A leucine flanked by positively charged side chains marks the site on this target, the ribonuclease P protein component from Candidatus Magasanikbacteria. The binder is a helical miniprotein of 93 residues. Every structure and binding outcome described here comes from a prediction model, and none is measured.

Target sequence: MLAREYRISADKDIKRILKLGKRQSVPECSVYMMPNSVGHTRVCVVVASGVSKRAIVRNRLKRQAREVLRAAIFDGRLNRALDVVVMIRAASATITDEQRVGFYKKLFERCHILSS

Starting binder: GLRGKKRALKAYIQVLYSAVIEWSPERAEYFVRAVARHVAVLARMGVSPRLGRLLGELERAHREGDRSRALAVLTRMVQHSVELVERIDEAMQ

Folding the sequences together gives this model.
């Protein structure tokens, strides 16, 4: 699990990022980014309502995205100090767990969230 | 009008995001020039007098080769511009 200091908790902050953040999207997920003054990257992972009605499925998808971000934080690979919202979309549920983890890593590198 | 100011601010914000995210010694001058062009447009529209002062701070940091200060100024420019968009949205309600 991500330590509290690396999580975006305020609903107001999440809404601002979704409205005004820099967005990059693929069918599997959307990534929203906004520079912050906190001094380190903070993240929030959400699942779009149309992905699954089952909490077990939604929680598994969130955990997998968080694991990629947690590993990056631990390894010191996060690029700038960014607030990042990852919105998991329905197409994410149509690929295997192995494909999904590799996909998140590639996407976050393309978004400059992970340094290469 | 307010819609025009908002549109110009949103374009400016996207340039600021790119500048923060992709800042490097090779690209710094490109970003400073792009930011300056957007600030000139917003200044002519009367959006905020603070924009010119922040641009001056960015230009000084860049001239002095102070990457850390340049990124801090860019982040403040983002915060200020987001606040301006939010005020415009409130005024348009």
């Amino acid at each position: 699990m991500l330590a509290r200091e690396y999580r975006i908790s305020a609903d107001k902050d999440i809404k601002r990022i979704l409205k005004l953040g820099k967005r990059q999207s693929v069918p599997e997920c959307s990534v929203y980014m906004m520079p912050n003054s906190v001094g380190h990257t903070r993240v929030c992972v959400v699942v779009a309502s149309g992905v699954s009605k089952r909490a077990i499925v939604r929680n598994r998808l969130k955990r997998q995205a968080r694991e990629v971000l947690r590993a990056a934080i631990f390894d010191g690979r996060l690029n700038r100090a960014l607030d990042v919202v990852v919105m998991i979309r329905a197409a994410s549920a149509t690929i295997t767990d192995e494909q999904r983890v590799g996909f998140y890593k590639k996407l976050f590198e393309r978004c400059h969230i992970l340094s290469s | 009008g307010l819609r025009g100011k908002k549109r110009a601010l949103k374009a400016y914000i996207q340039v600021l995001y790119s500048a923060v995210i992709e800042w490097s010694p090779e690209r710094a001058e490109y970003f400073v020039r792009a930011v300056a062009r957007h600030v000139a447009v917003l200044a002519r529209m009367g959006v905020s007098p603070r924009l010119g002062r922040l641009l001056g701070e960015l230009e000084r940091a860049h001239r002095e080769g102070d990457r850390s200060r340049a990124l801090a100024v860019l982040t403040r420019m983002v915060q200020h511009s987001v606040e301006l968009v939010e005020r415009i949205d409130e005024a348009m309600q």

That leucine is the target's Leu20, on a helix with Arg16 and Lys19. Nearby lie strands carrying Lys22, Met33, Met34, Pro35 and Leu82, along with Gly21, Ser37, Arg80, Cys111 and His112. The binder meets this surface mainly with helices 1 and 4. Each variant carries replacements in the binder and is compared with the reference, the best design up to that point.

What does E86D do to the helix 4 glutamate that forms a salt bridge with target Arg16? It is predicted to impair binding. Aspartate keeps the bridge, and binder Lys10 and Gln14 gain contacts with target Leu20, but binder Lys6 ends up near the like charge of target Lys19. The shorter side chain may force a less comfortable fit.

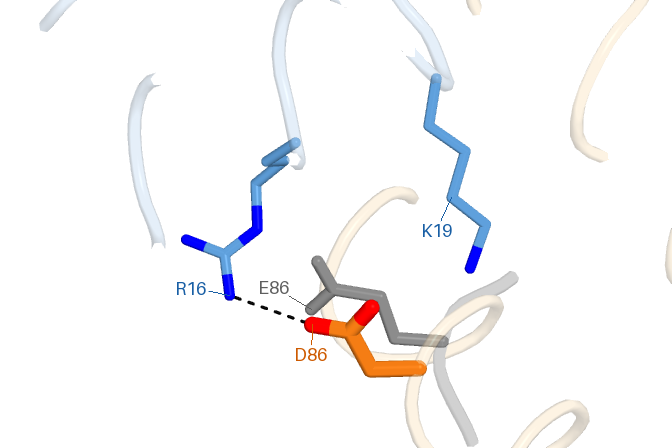
E86D beside target Arg16 and Lys19, with the old side chain in gray, the new one in orange and target residues in blue. Throughout, dashed lines are the polar contacts of just the one model drawn; the text follows the consensus of the predictions, so the two can differ.

How does V20I/L71I/E86K fare, when Val20 rests on target Pro35 and bonds through its backbone to Arg80, Leu71 grazes Arg80, and Glu86 pairs with Arg16? By the model, it is far less likely to bind. No reliable binding position emerges. Lysine facing the target's arginine could be repelled, though the other replacements may contribute.

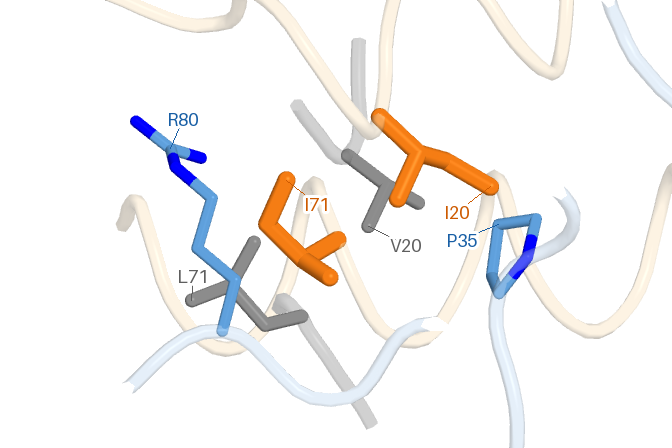
V20I and L71I with target Pro35 and Arg80.

What about K10L/L71F/E86R, which changes the Arg16 partner along with residues that only brush target Leu20 and Arg80? This variant is inferior by the score, and the model cannot place it with confidence. A positive charge again faces target Arg16, a plausible cause that is not tested alone.

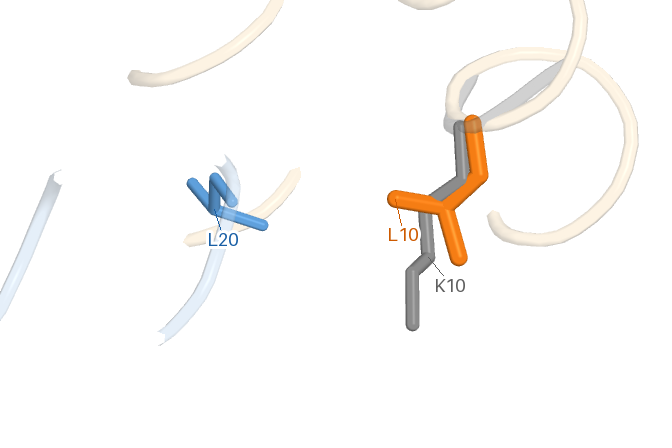
K10L with target Leu20.

Does G1S/Q14N/E22Y matter, given that Gly1 has no steady contact, Gln14 skims target Leu20, Gly21 and Lys22, and Glu22 skims His112? The combination is predicted to be neutral, and the reference stays. The new tyrosine lies against target His112 and the asparagine just reaches Lys22, so these fringe positions seem to tolerate some change.

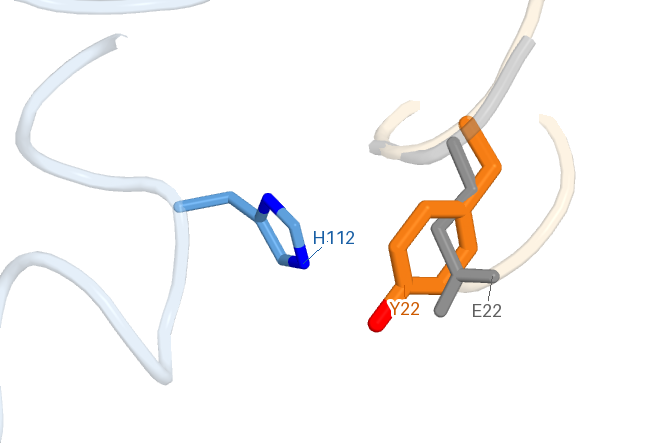
E22Y with target His112.

What follows from I13N/V85Q/E86T, where Ile13 lightly touches target Leu20, Val85 packs against it, and Glu86 pairs with Arg16? The set is predicted to be highly deleterious, leaving no dependable complex. Polar side chains probably make a poor cover for the target's leucine, and the salt bridge partner disappears too.

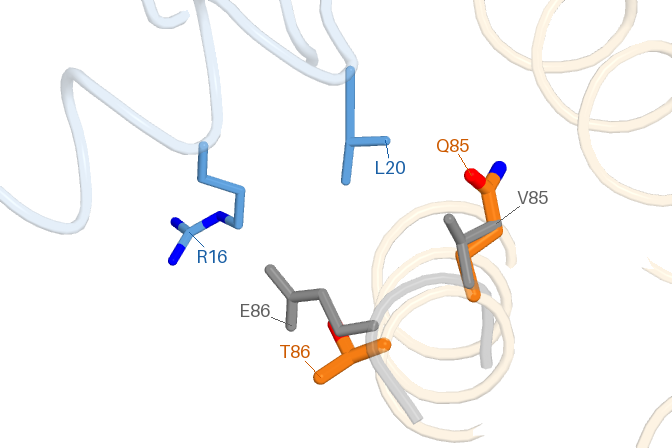
V85Q and E86T with target Arg16 and Leu20.

And Q14F/W23Q, replacing the glutamine near target Leu20 and a loop tryptophan whose backbone bonds to target Arg80? It is predicted to be harmful. Phenylalanine finds no steady partner, and the new glutamine hardly reaches Arg80. Although binder Arg67 no longer sits near that like charge, the relief apparently does not make up for a looser hold at this edge.

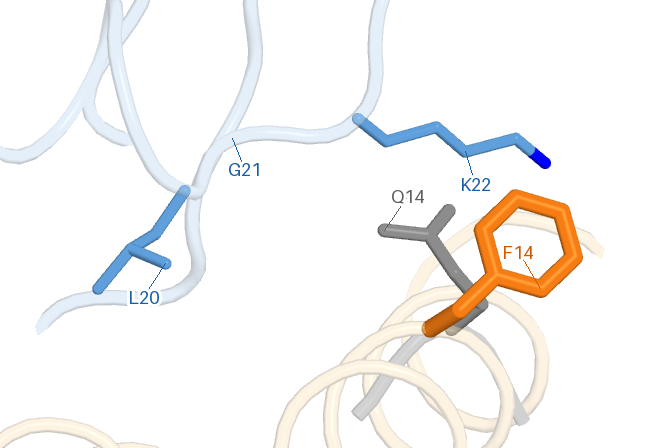
Q14F with target Leu20, Gly21 and Lys22.

What happens with Y12F/I21W/L71V, when Tyr12 makes no steady contact, Ile21 packs against target Leu82 and His112, and Leu71 grazes Arg80? The variant is predicted to improve binding and becomes the reference. Trp21 keeps the old partners, spreads onto target Lys22, Met33 and Pro35, and hydrogen-bonds to the backbone of Cys111. Some contacts elsewhere fade, including the bond from binder Trp23 to target Arg80. The broad ring is the likeliest source of the gain, as neither other new residue holds the target, but it is not isolated.

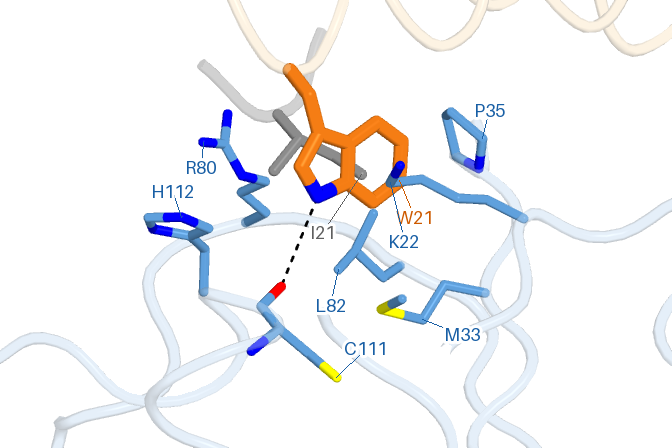
I21W with target Lys22, Met33, Pro35, Arg80, Leu82, Cys111 and His112.

What comes of V71L, which restores the original residue at a helix 4 position now without steady target contact? It is predicted to be beneficial, so the reference becomes the starting design plus Y12F/I21W. Leucine has no steady contact either, and the interface does not explain the result. Leucine's greater preference for helices may play a part.

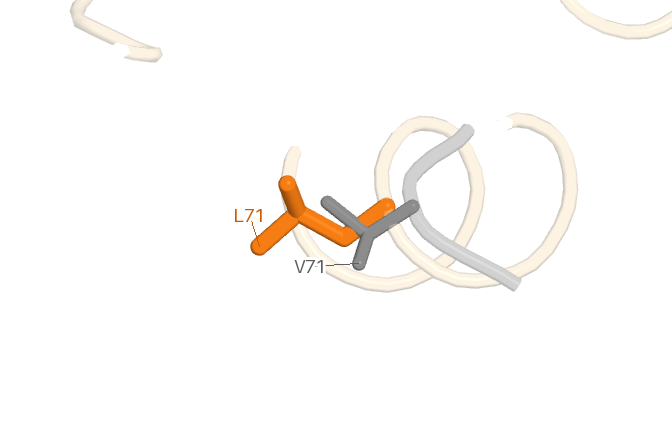
V71L, with no target residue close enough to be drawn.

How does the binder take Y17W/V20E/V82K? Tyr17 bonds to the backbone of target Leu20 and lies on Gly21, Lys22 and Pro35; Val20 brushes Pro35 and Arg80; Val82 packs against Arg16, Leu20 and Met34. The model finds the variant much less likely to bind and settles on no position for it. A larger ring and new charges probably disrupt the closely packed, nonpolar center.

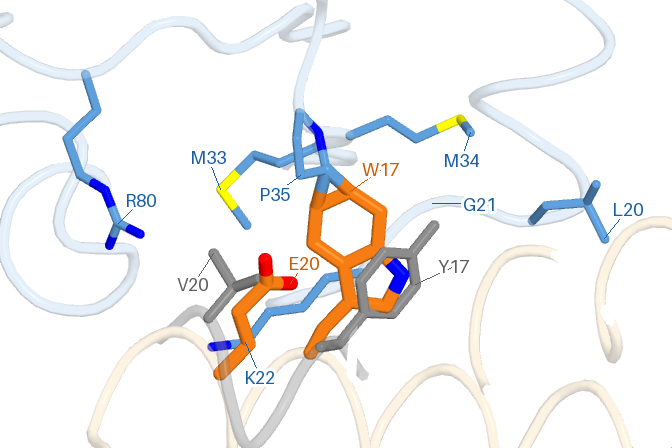
Y17W and V20E with target Leu20, Gly21, Lys22, Met33, Met34, Pro35 and Arg80.

What does Y17N do alone to that tyrosine, with its hydrogen bond to target Leu20 and its packing on Gly21, Lys22 and Pro35? The replacement is predicted to be deleterious. Asparagine keeps the bond, and binder Gln14 and Ser18 add others, but the ring's packing is gone. Binder Trp21 also loses target Pro35, and Val85 loses Leu20. Hydrogen bonds seem unable to substitute for a well-fitted aromatic surface here.

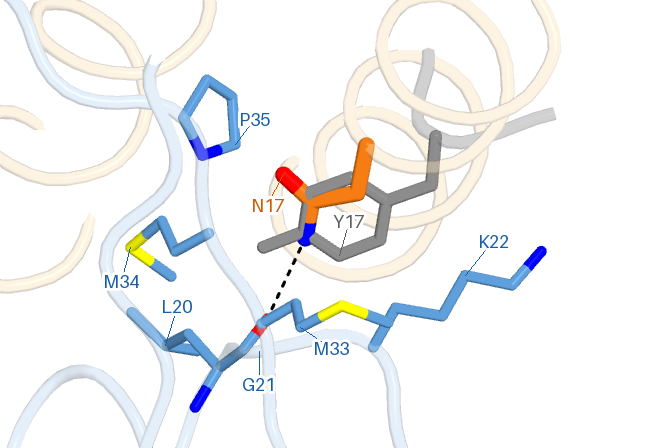
Y17N with target Leu20, Gly21, Lys22, Met33, Met34 and Pro35.

Where does V20Y/W21I/Q79E lead, changing the valine at the edge of target Pro35, the tryptophan spanning Met33 to His112, and the glutamine bonded to Ser37? It is inferior by the score. Tyr20 packs against target Pro35, Arg80 and Leu82 and bonds to Arg80 and Ala81, while Glu79 keeps the Ser37 bond. Ile21, however, gives up Pro35, Leu82 and the Cys111 bond. The neighboring tyrosine may not compensate for the missing tryptophan.

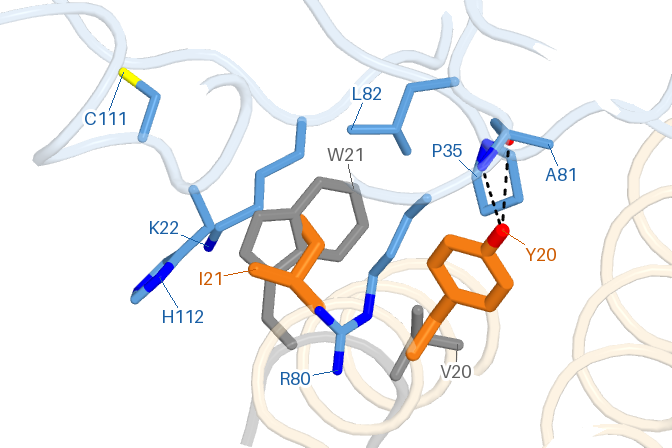
W21I and V20Y with target Lys22, Pro35, Arg80, Ala81, Leu82, Cys111 and His112.

What of W21E/V78M/Q79S, which alters that same tryptophan, a valine against target Pro35, and the partner of Ser37? It is predicted to impair binding severely, and no trustworthy arrangement is found. Glutamate is probably ill suited to the nonpolar patch around target Met33 and Leu82, although the helix 4 changes could also matter.

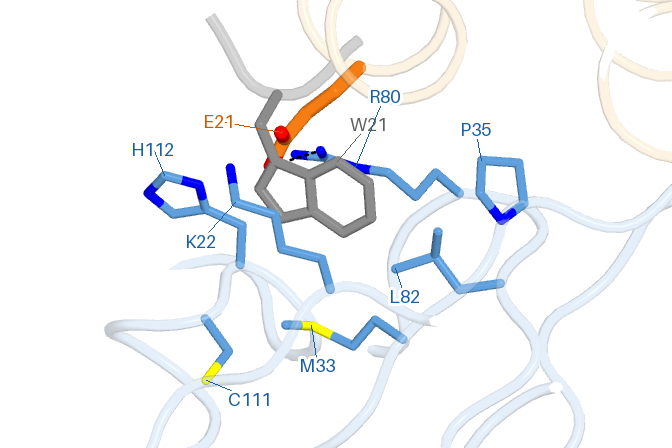
W21E with target Lys22, Met33, Pro35, Arg80, Leu82, Cys111 and His112.

How does V82M/E86F turn out, when Val82 sits against target Arg16, Leu20 and Met34, and Glu86 both packs and pairs with Arg16? The pair is predicted to be very harmful, with the binder's placement left uncertain. Two larger side chains one turn apart may crowd the target's helix.

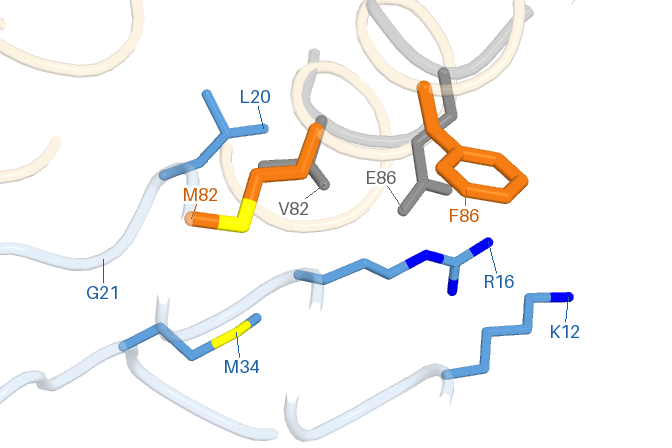
V82M and E86F with target Lys12, Arg16, Leu20, Gly21 and Met34.

What is the effect of I13K/Q79P/E86Q, at residues that respectively graze target Leu20, bond to Ser37 and pair with Arg16? This variant is far inferior by the score and yields no convincing complex. Proline probably distorts helix 4, while lysine brings positive charge toward an already positive surface.

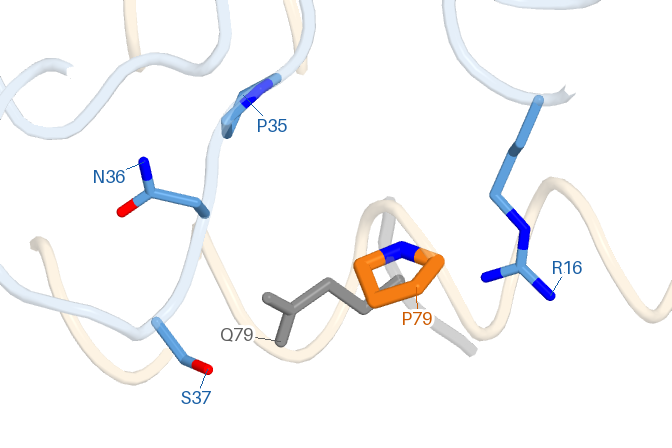
Q79P with target Arg16, Pro35, Asn36 and Ser37.

And Y17F/E86R/D89E, changing the tyrosine bonded to target Leu20 and the acids paired with Arg16 and Lys19? A large loss of binding is predicted. Phe17 keeps the packing but cannot make the hydrogen bond, Arg86 has no steady contact, and binder Trp21 loses its bond to target Cys111. Glu89 still pairs with Lys19, so the missing hydroxyl and the reversed charge are the likelier causes.

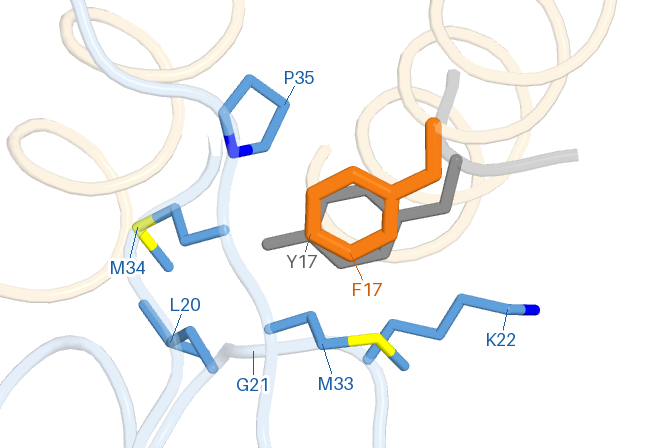
Y17F with target Leu20, Gly21, Lys22, Met33, Met34 and Pro35.

What results from Q14R/Y17N/W21E, where Gln14 now has no steady partner and the two aromatic residues cover target Gly21, Lys22, Pro35 and their surroundings? By the model, binding becomes far less likely, with no well-defined position. Y17N is already unfavorable alone, and removing the second ring probably strips helix 1 of most of its grip.

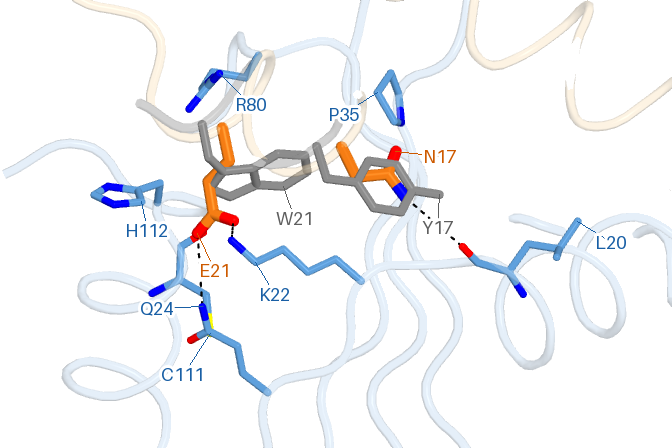
W21E and Y17N with target Leu20, Lys22, Gln24, Pro35, Arg80, Cys111 and His112.

How about K10M/V82M/D89W, when Lys10 brushes target Leu20, Val82 packs between Arg16, Leu20 and Met34, and Asp89 pairs with Lys19? It is predicted to be strongly deleterious, and the model cannot dock it reliably. Methionine may again be too long for position 82, but the loss of the acid facing Lys19 is another candidate.

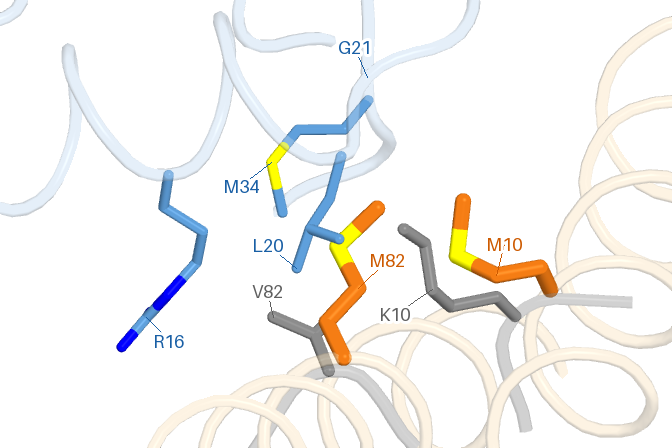
V82M and K10M with target Arg16, Leu20, Gly21 and Met34.

What does Y17W/V78E do, replacing the tyrosine bonded to target Leu20 and a valine that shares target Pro35 with it? The prediction is that it greatly impairs binding, and no clear complex forms. Tryptophan may not fit the tyrosine's space, and glutamate would put a charge against the nonpolar proline ring.

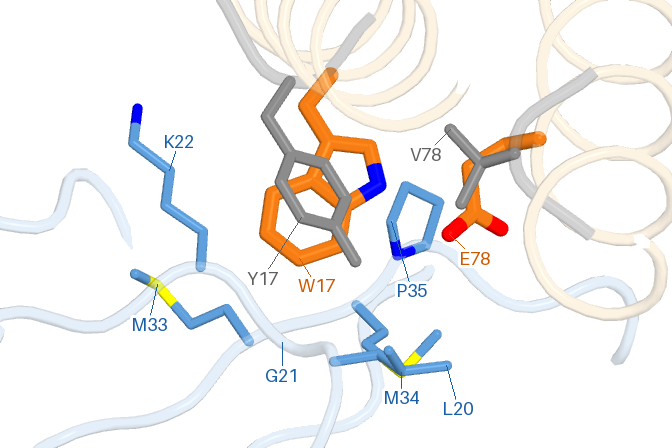
Y17W and V78E with target Leu20, Gly21, Lys22, Met33, Met34 and Pro35.

What happens with K10W/E86L, at the lysine that brushes target Leu20 and the glutamate paired with Arg16? The pair is predicted to be helpful and becomes the reference. Trp10 packs against Leu20, while Leu86 trades the salt bridge for packing on both Arg16 and Leu20. Enclosing the target's leucine more fully, with one less positive charge nearby, may outweigh the lost bridge. Neither replacement is tested alone.

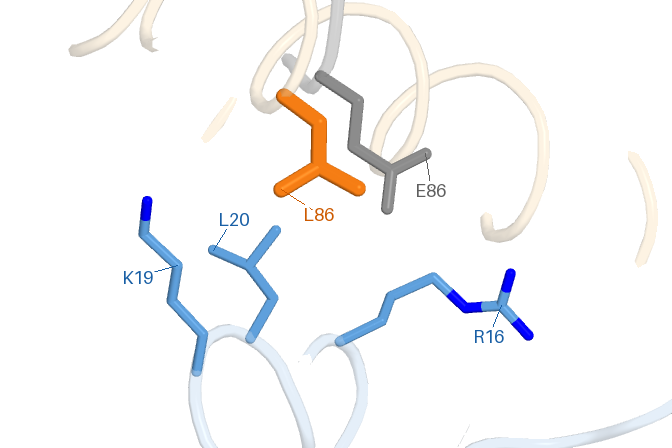
E86L with target Arg16, Lys19 and Leu20.

The best design overall thus carries K10W/Y12F/I21W/E86L. By the model, it is far more likely to bind than the starting design, and its interface is predicted with confidence.

Final binder: GLRGKKRALWAFIQVLYSAVWEWSPERAEYFVRAVARHVAVLARMGVSPRLGRLLGELERAHREGDRSRALAVLTRMVQHSVELVLRIDEAMQ

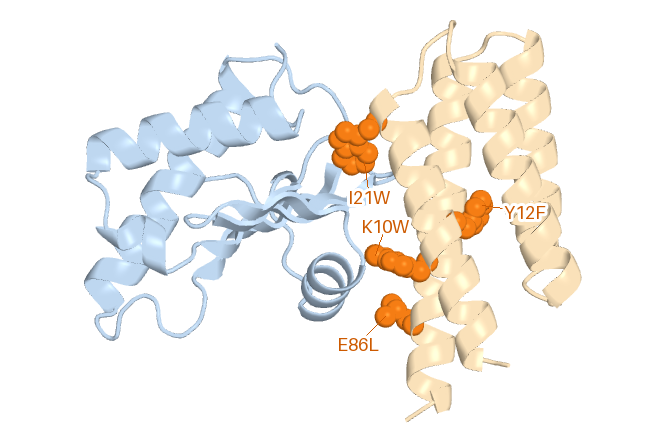
The final complex, with the target in pale blue, the binder in pale orange and side chains that differ from the start as orange spheres.

What, then, does this target want from a binder? The predictions favor a nonpolar cover for target Leu20, supplied by binder Trp10, Val82, Val85 and Leu86, with compact side chains at 82 and 85. They favor tyrosine at binder position 17, its ring on target Gly21, Lys22 and Pro35 and its hydroxyl bonded to the Leu20 backbone. Position 21 suits a broad aromatic residue: the final Trp21 covers target Lys22, Met33, Pro35, Leu82 and His112, with its backbone bonded to Arg80 and the earlier Cys111 bond absent.

Around this center, binder Thr75 and Val78 rest on target Pro35, Gln79 bonds to Ser37, and the acidic Asp89 pairs with Lys19. The salt bridge to target Arg16 appears dispensable when nonpolar packing takes its place. Away from the interface, leucine is favored over valine at binder position 71.

The predictions argue against positive charge opposite target Arg16, charged or polar replacements in the nonpolar center, extra bulk at binder position 82, proline within helix 4, and giving up Tyr17 or Trp21. Most of these cautions rest on variants with several replacements, so the share of each remains uncertain.